# Side-chain replacements in an antibody against a Bacillaceae DRBM domain-containing protein

The surface covered by the binder consisted mainly of β-strands and their adjoining loops, with part of a helix at its edge. It belonged to a DRBM domain-containing protein from Bacillaceae, and the binder was an antibody Fv.

Target sequence: MQTIDIIDRRVSRFMNDYNDEIEMEIIKYPDYYKVVVMICQEEPPFKDFIGIGTDKRSGRRAARKALNDLYLEAYSE

Starting antibody: VH: QVQLQQSGAELMKPGASVKISCKSTGYTFTTKIMEWIKQRPGHGLEWIGEINLEDGPTNYNEKFKGKATFTADTSSNTAYMQLSSLTFEDSAVYYCARFSKKVPSPLLAYWGQGTSVTVSS VL: DIVMTQSPSSLSASLGGRVTITCKASQDISRKVGWYQHRPGKGPRLLIHYSSRLHPGIPSRFSGGGSGRDYSFNISNLEPEDIATYYCLQVYFGYTFGGGTKLEIK

Modelled complex:
């Protein structure tokens, strides 16, 4: 029995157009998706930001929201 | 800077319900998600669940389903947690917390001052 | 569920000294761990994030490290205000706190 009621969880990594490695965690809860994204770095100066997105019906929309959220923090002037 | 201000201490009888508030002020660049944490004496800290303040989705630790109910009033930037059917096990300090988008994982950077709930007959 | 086993549960040390606190996760948590200071009457204060990164505004006498399942936290040059309970928190999946370490300064 899990402490948290989830249907599925996936973690993936990819390179973005800024040449940063992004880690994306997609969690499907019974009623919605939650996506958390971060920039993976081992050496300073760190881009210590996360983005979060949720959507009741679509993991892709939640992921898009999370990436937009991260990009506003990490790449906006 | 984000500040979280919680409602005051509550003295309650078993079987009653209590509603704790957490008002968020400061910059709007923090996440829209509010986390709730329980600290019972001798048992450390325990995650209760979360609510998205923008549109209302909630996620509860299974241990607290049926015990805790989260709501929010977006116009006042206030989150609420209701605890129902109070027992002595519900005597604790309860915190609201929010993580910062300026850390590389959802660690809780902003905390309220805590709300003490005491359940006694 | 991910269990965080924190050691020791309590600790006594001298001013100016150094202490080490550990947390062992029940699985690999990819450094998604933070360390918190908790003084009574206040909310917990985030000291260290992502295993070893100092949170802004925190003195460098606090430090952390580790990877995989094994994580450590250190306070050097102990000061009176360091009297507190300290917790690790994993955020790899869900939120799990360690059992806490009560630090006293003799």
């Amino acid at each position: 029995m899990q402490t948290i009621d989830i249907i599925d969880r996936r973690v993936s990594r990819f390179m973005n157009d800024y040449n940063d490695e992004i880690e994306m965690e997609i969690i499907k809860y019974p009623d919605y998706y939650k996506v958390v994204v971060m920039i993976c770095q081992e050496e300073p100066p760190f881009k210590d930001f996360i983005g979060i997105g949720t959507d009741k019906r679509s993991g892709r929309r939640a992921a898009r929201k999370a990436l937009n959220d991260l990009y506003l923090e990490a790449y906006s002037e | 800077q984000v500040q979280l201000q919680q409602s005051g201490a509550e003295l309650m009888k078993p079987g009653a319900s209590v509603k704790i508030s957490c008002k968020s002020t400061g910059y709007t660049f923090t996440t829209k998600i509010m986390e709730w944490i329980k600290q019972r004496p001798g048992h450390g800290l325990e995650w209760i669940g979360e609510i998205n303040l923008e549109d209302g989705p909630t996620n509860y630790n299974e241990k607290f389903k049926g015990k805790a109910t989260f709501t929010a009033d977006t116009s006042s930037n206030t989150a609420y947690m209701q605890l129902s059917s109070l027992t002595f096990e519900d005597s604790a300090v309860y915190y609201c917390a929010r993580f910062s988008k300026k850390v590389p994982s959802p660690l809780l950077a902003y905390w309220g001052q805590g709300t003490s709930v005491t359940v006694s007959s | 569920d991910i269990v965080m086993t924190q050691s020791p549960s309590s600790l006594s040390a001298s001013l100016g000294g150094r202490v080490t606190i550990t947390c062992k996760a029940s699985q690999d948590i990819s450094r998604k761990v933070g360390w918190y200071q908790h003084r009574p009457g206040k909310g917990p204060r985030l000291l260290i994030h992502y295993s070893s990164r100092l949170h802004p505004g925190i003195p460098s006498r606090f430090s952390g490290g580790g990877s995989g399942r094994d994580y450590s936290f250190n306070i050097s040059n102990l000061e009176p205000e360091d009297i507190a309970t300290y917790y690790c928190l994993q955020v790899y999946f869900g939120y799990t706190f360690g059992g806490g370490t009560k630090l006293e300064i003799k």

Residues were numbered sequentially along each chain, without a standard antibody scheme. All structures and effects on binding described here were computed, and none was measured. Each design was made from, and compared with, the best one so far, termed the reference.

## 1. Light-chain R31Y

R31, in CDR-L1, formed a salt bridge with target E42. Predicted binding was essentially unchanged by its replacement with tyrosine, and the starting antibody remained the reference. The tyrosine found no lasting partner, which suggested that this ion pair contributed little.

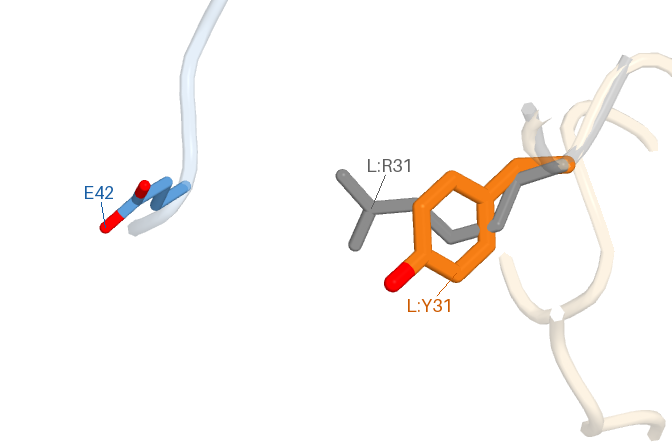
Light-chain R31Y is shown with the old side chain in gray, the new one in orange and target E42 in blue. Dashes in these pictures mark polar contacts in a single prediction; some don't hold up in repeat predictions, and the text doesn't count them.

## 2. Heavy-chain S105G + light-chain Y50N

S105 in CDR-H3 grazed target I50, while Y50 in CDR-L2 lay against target M38. The double replacement underperformed in silico and was dropped. Glycine only brushed target M38 and I50, asparagine made no persistent contact, and light-chain D1 and R31 lost target T3 and E42, respectively. Either lost aromatic packing or a more flexible loop could have been responsible.

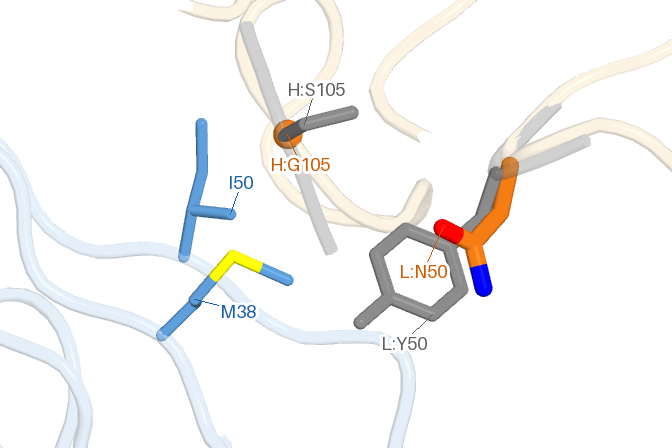
Heavy-chain S105G + light-chain Y50N is shown with target M38 and I50.

## 3. Light-chain R53I

R53 in CDR-L2 hydrogen-bonded to the backbone of target Q41, rested on target F46 and paired with target D48. With isoleucine there, the antibody was expected to be a much weaker binder, and the design was discarded. The complex could not be modelled reliably. A short hydrocarbon side chain can supply neither polar interaction, which probably explained the loss.

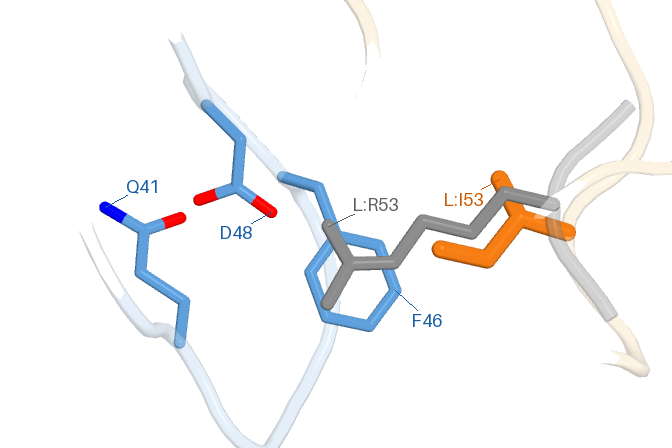
Light-chain R53I is shown with target Q41, F46 and D48.

## 4. Heavy-chain T58S

T58 in CDR-H2 made only glancing contact with target Y32. The serine design outperformed the reference in silico and took its place. Serine itself had no consistent contact, although light-chain F93 now reached target I27. The local contacts did not explain the gain.

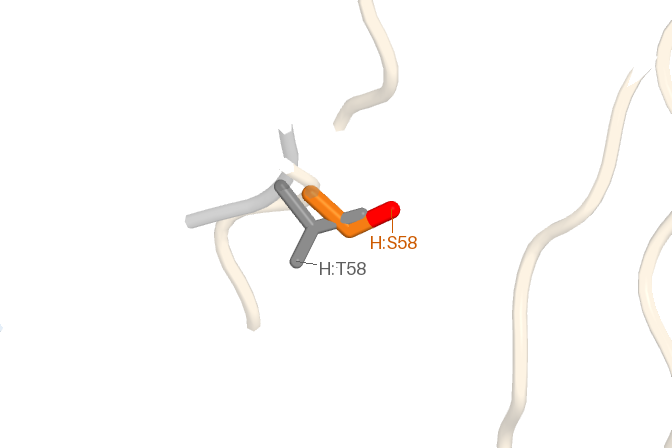
Heavy-chain T58S is shown, with no target residue near enough to draw.

## 5. Light-chain G94E

G94 in CDR-L3 lay just within reach of target I4. Glutamate was predicted to be harmless but was not retained. It skimmed target Y29, and light-chain R53 settled against target D48, while heavy-chain W47 and E62 lost target I4 and T3, respectively. These shifts may have offset one another.

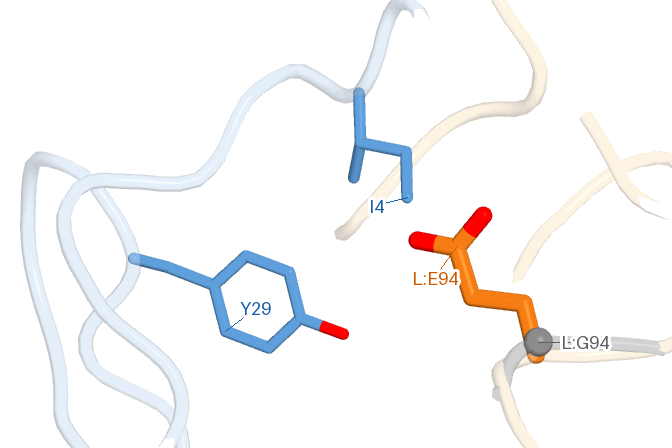
Light-chain G94E is shown with target I4 and Y29.

## 6. Heavy-chain N59D

N59 in CDR-H2 rested against target Y29. Aspartate greatly reduced predicted binding, so asparagine stayed. No dependable arrangement of the complex emerged. Because the two side chains are nearly the same size, the likely cause was chemical: aspartate lacks the amide's hydrogen-bond donor and would place a negative charge against an aromatic surface, near target D5.

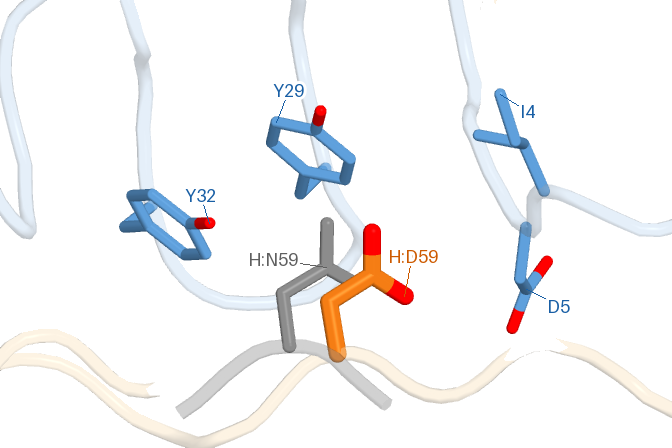
Heavy-chain N59D is shown with target I4, D5, Y29 and Y32.

## 7. Heavy-chain P57Y + light-chain Y92M

P57 in CDR-H2 contacted target Y32, while Y92 in CDR-L3 lay along target R9 and hydrogen-bonded to it through its own backbone. By the model, this design was less likely to bind, and it was set aside. The new tyrosine reached target Y32 and K56, but methionine only grazed target R9 and E25. A looser hold on target R9 was a plausible cause, although neither replacement was tested alone.

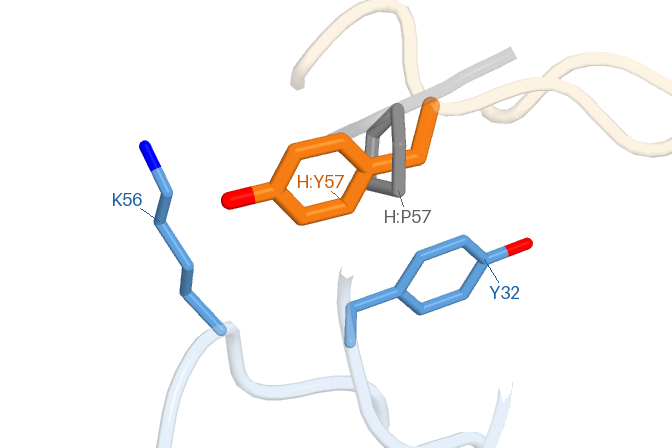
Heavy-chain P57Y is shown with target Y32 and K56.

## 8. Heavy-chain P104K

P104 in CDR-H3 sat against target D48. Lysine improved predicted binding, and this design became the reference. The new residue lay across target M38 and C40 and hydrogen-bonded to the backbone of target Q41. Its neighbour, heavy-chain V103, gained a backbone hydrogen bond with target F49. A long side chain with a donor at its tip apparently reached groups that proline could not, outweighing some lost CDR-L3 packing.

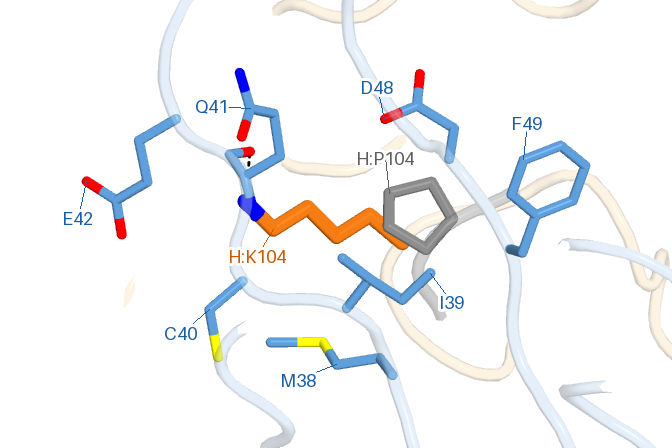
Heavy-chain P104K is shown with target residues including M38, C40, Q41 and D48.

## 9. Heavy-chain D55W

Heavy-chain D55, in CDR-H2, leaned on target K56. The tryptophan design performed on a par with the reference in silico and was not adopted. Its ring covered target Y32, T54, D55 and K56. The wider contact may have been cancelled by the loss of a negative charge beside the target lysine.

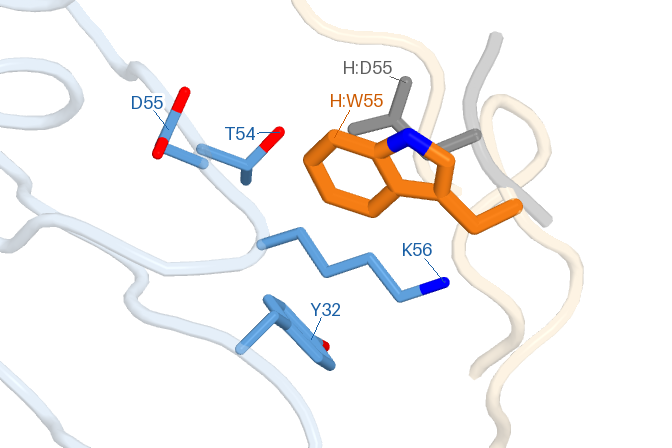
Heavy-chain D55W is shown with target Y32, T54, D55 and K56.

## 10. Light-chain F93L

F93 in CDR-L3 lay against target I6 and R9. Leucine left predicted binding about the same, and phenylalanine was kept. The smaller side chain held target I6 but lost R9, suggesting that an aliphatic group could provide the useful part of this contact.

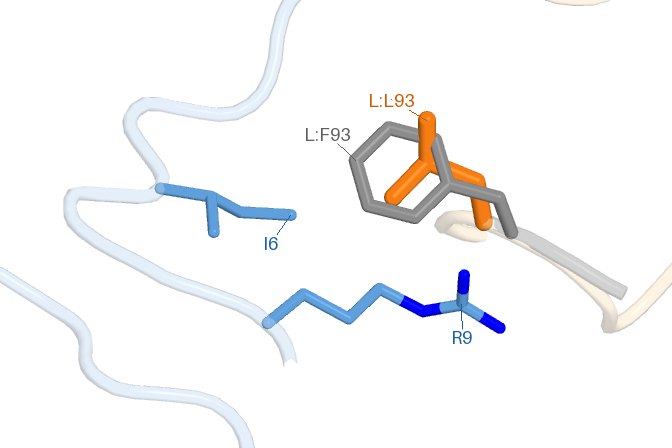
Light-chain F93L is shown with target I6 and R9.

## 11. Heavy-chain T30V

T30 in CDR-H1 contacted D69 on the target helix. The valine design was expected to be neither a stronger nor a weaker binder, and the reference stood. Valine did not maintain the contact, and heavy-chain T31 and E50 lost hydrogen bonds to the target. Renewed CDR-L3 packing against target I4 and R9 may have compensated.

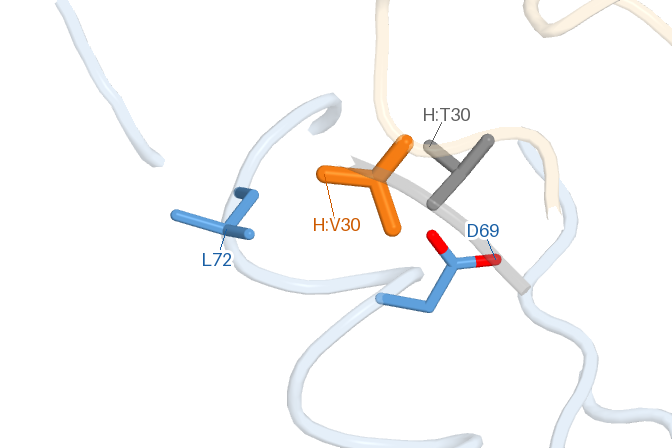
Heavy-chain T30V is shown with target D69 and L72.

## 12. Heavy-chain K104R

The lysine introduced into CDR-H3 contacted target M38, C40 and the Q41 backbone. Its replacement with arginine was predicted to be helpful and was carried forward. Arginine kept the C40 and Q41 interactions and formed a salt bridge with target E42, as light-chain R31 lost its own. The broad guanidinium group probably served backbone and carboxylate together, enough to outweigh its closeness to positively charged target R13.

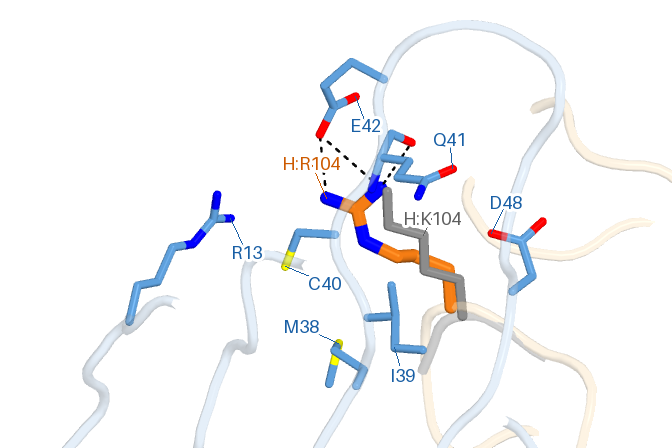
Heavy-chain K104R is shown with target residues including R13, C40, Q41 and E42.

## 13. Heavy-chain K32P

Heavy-chain K32, in CDR-H1, had no regular partner on the target. Proline made no appreciable difference to predicted binding and was not kept. It too stayed clear of the target, although heavy-chain T31 now met target G53. The position seemed tolerant because its side chain lay outside the interface.

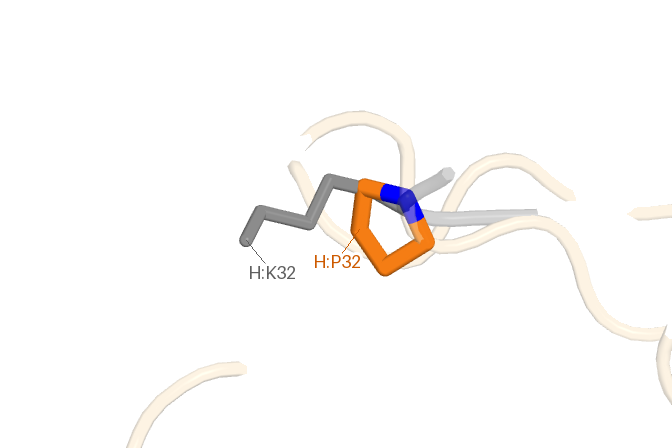
Heavy-chain K32P is shown, with no target residue within drawing distance.

## 14. Heavy-chain F29Y

F29, also in CDR-H1, made no sustained contact with the target. By the model, the tyrosine design was about as likely to bind as the reference, which was retained. The added hydroxyl found no target partner, consistent with the neutral result.

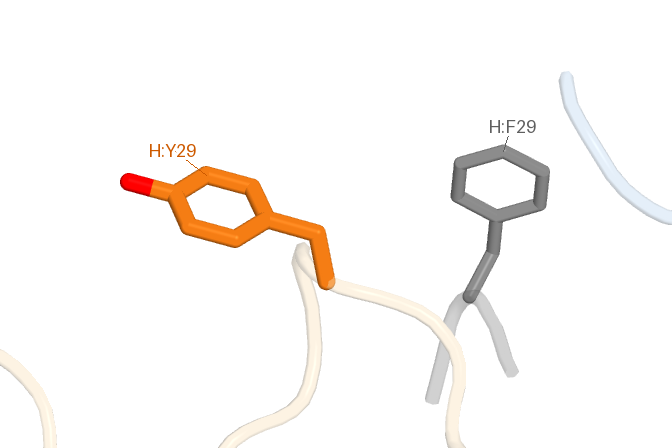
Heavy-chain F29Y is shown with the old binder laid onto the new pose and no target residue close enough to draw.

## 15. Heavy-chain P57L + V103T

P57 in CDR-H2 touched target Y32. V103 in CDR-H3 lay against target I50 and shared backbone hydrogen bonds with target D48 and F49. The resulting antibody was expected to be a stronger binder and became the reference. Leucine spread over target Y32, T54, D55 and K56, whereas threonine kept only the backbone bond to D48. Heavy-chain I33 also gained contact with target I52, and heavy-chain D55 a hydrogen bond to target T54. Broader CDR-H2 packing was a possible explanation, but the effects of the two replacements could not be separated.

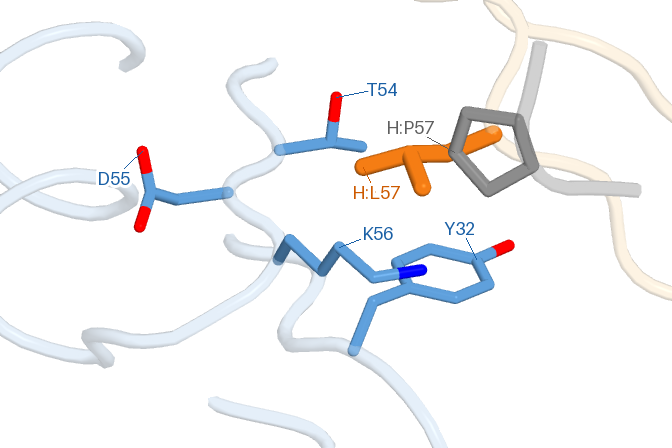
Heavy-chain P57L is shown with target Y32, T54, D55 and K56.

## 16. Heavy-chain P106W

P106 in CDR-H3 rested on V36 in a target strand. Tryptophan was predicted to be harmful and was rejected. It contacted both target K34 and V36, but heavy-chain R104 no longer lay against target D48. The bulky ring, or the loss of proline's rigidity, may have disturbed the fit of the loop.

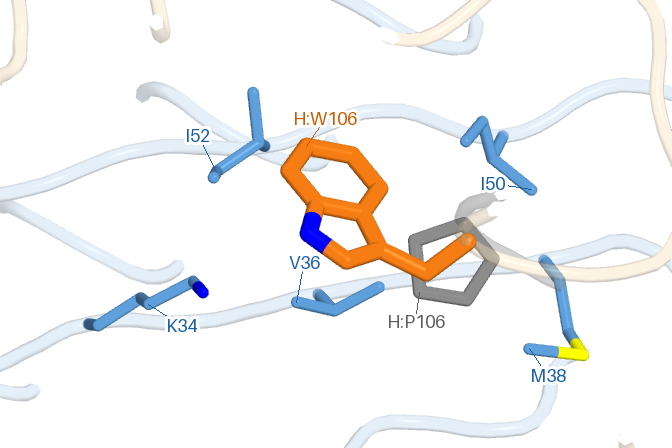
Heavy-chain P106W is shown with target K34, V36, M38, I50 and I52.

## 17. Light-chain H49E

H49, in the light-chain framework, abutted target D48. With glutamate, predicted binding was effectively unchanged, so histidine remained. The glutamate did not engage the target, as might be expected beside another acid. CDR-H3 gained contacts with target I50 while losing some with V36, D48 and E73, perhaps an even exchange.

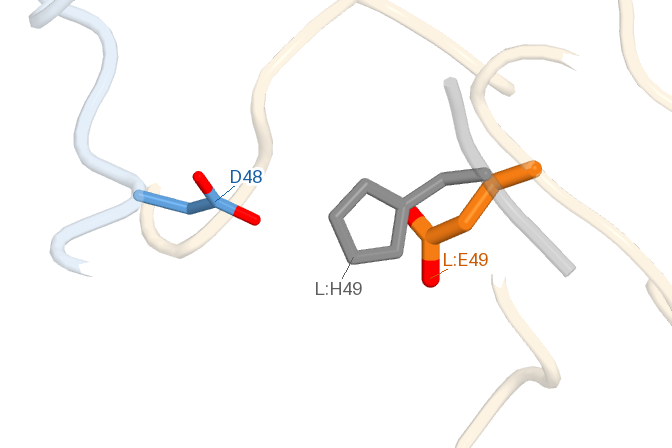
Light-chain H49E is shown with target D48.

## 18. Heavy-chain E50H + L57I

Within CDR-H2, E50 formed a salt bridge with target K34, and L57 covered target Y32, T54, D55 and K56. The design underperformed by a wide margin in silico and was abandoned. Histidine hydrogen-bonded to target Y32 in place of the salt bridge, isoleucine retained only target Y32 and K56, and heavy-chain N59 lost its hydrogen bond to target Y29. Both the missing ion pair and the poorer fit of a β-branched side chain could have contributed.

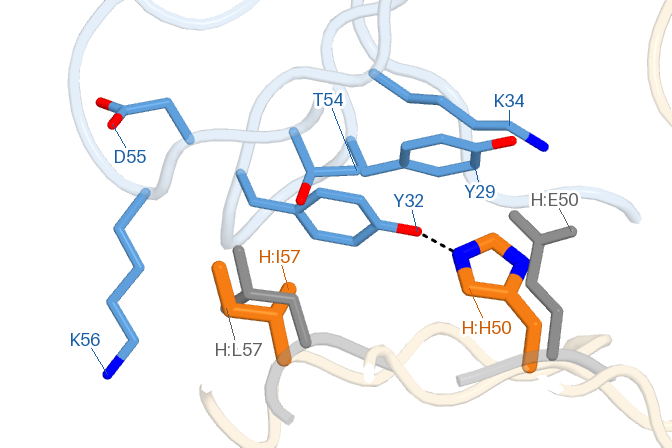
Heavy-chain E50H + L57I is shown with target Y29, Y32, K34, T54, D55 and K56.

## The final design and the preferences of the target

Design 15 was the best overall and was expected to be a much stronger binder than the starting antibody. It carried heavy-chain P57L + T58S + V103T + P104R with an unaltered light chain, and its interface was predicted with confidence.

Final antibody: VH: QVQLQQSGAELMKPGASVKISCKSTGYTFTTKIMEWIKQRPGHGLEWIGEINLEDGLSNYNEKFKGKATFTADTSSNTAYMQLSSLTFEDSAVYYCARFSKKTRSPLLAYWGQGTSVTVSS VL: DIVMTQSPSSLSASLGGRVTITCKASQDISRKVGWYQHRPGKGPRLLIHYSSRLHPGIPSRFSGGGSGRDYSFNISNLEPEDIATYYCLQVYFGYTFGGGTKLEIK

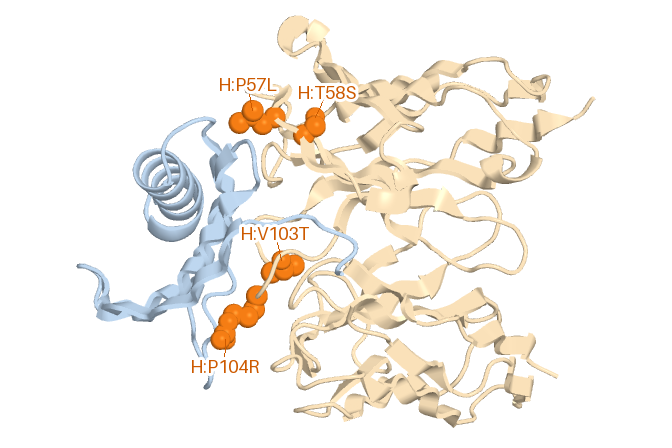
The final complex is shown with the target in pale blue, the binder in pale orange and the side chains that differ from the start as orange spheres.

The predictions favored long, positively charged hydrogen-bond donors facing target Q41, E42 and D48. Arginine suited light-chain position 53, and at heavy-chain position 104 it surpassed lysine, which had surpassed proline. Alongside these, heavy-chain K101 and T103 made backbone bonds with target I50 and D48, while heavy-chain K101 and K102 paired with the helix acids D69 and E73. Neither lysine was varied, so their importance remained untested.

In CDR-H2, the predictions favored a neutral amide at position 59 against target Y29, and serine over threonine at 58. Glutamate at 50, opposite target K34, and leucine at 57, over target Y32 and T54 to K56, also appeared suitable, although that evidence came only from paired replacements, as did the support for heavy-chain T103.

The predictions argued most clearly against a short hydrophobic residue at light-chain 53, aspartate at heavy-chain 59, tryptophan at heavy-chain 106 and the heavy-chain E50H + L57I pair. More tentatively, they discouraged removing the light-chain tyrosines at 50 and 92. Extra contact from a large aromatic ring was not enough to improve predicted binding, which appeared to depend more on matching reach, charge and hydrogen bonding to each part of the surface.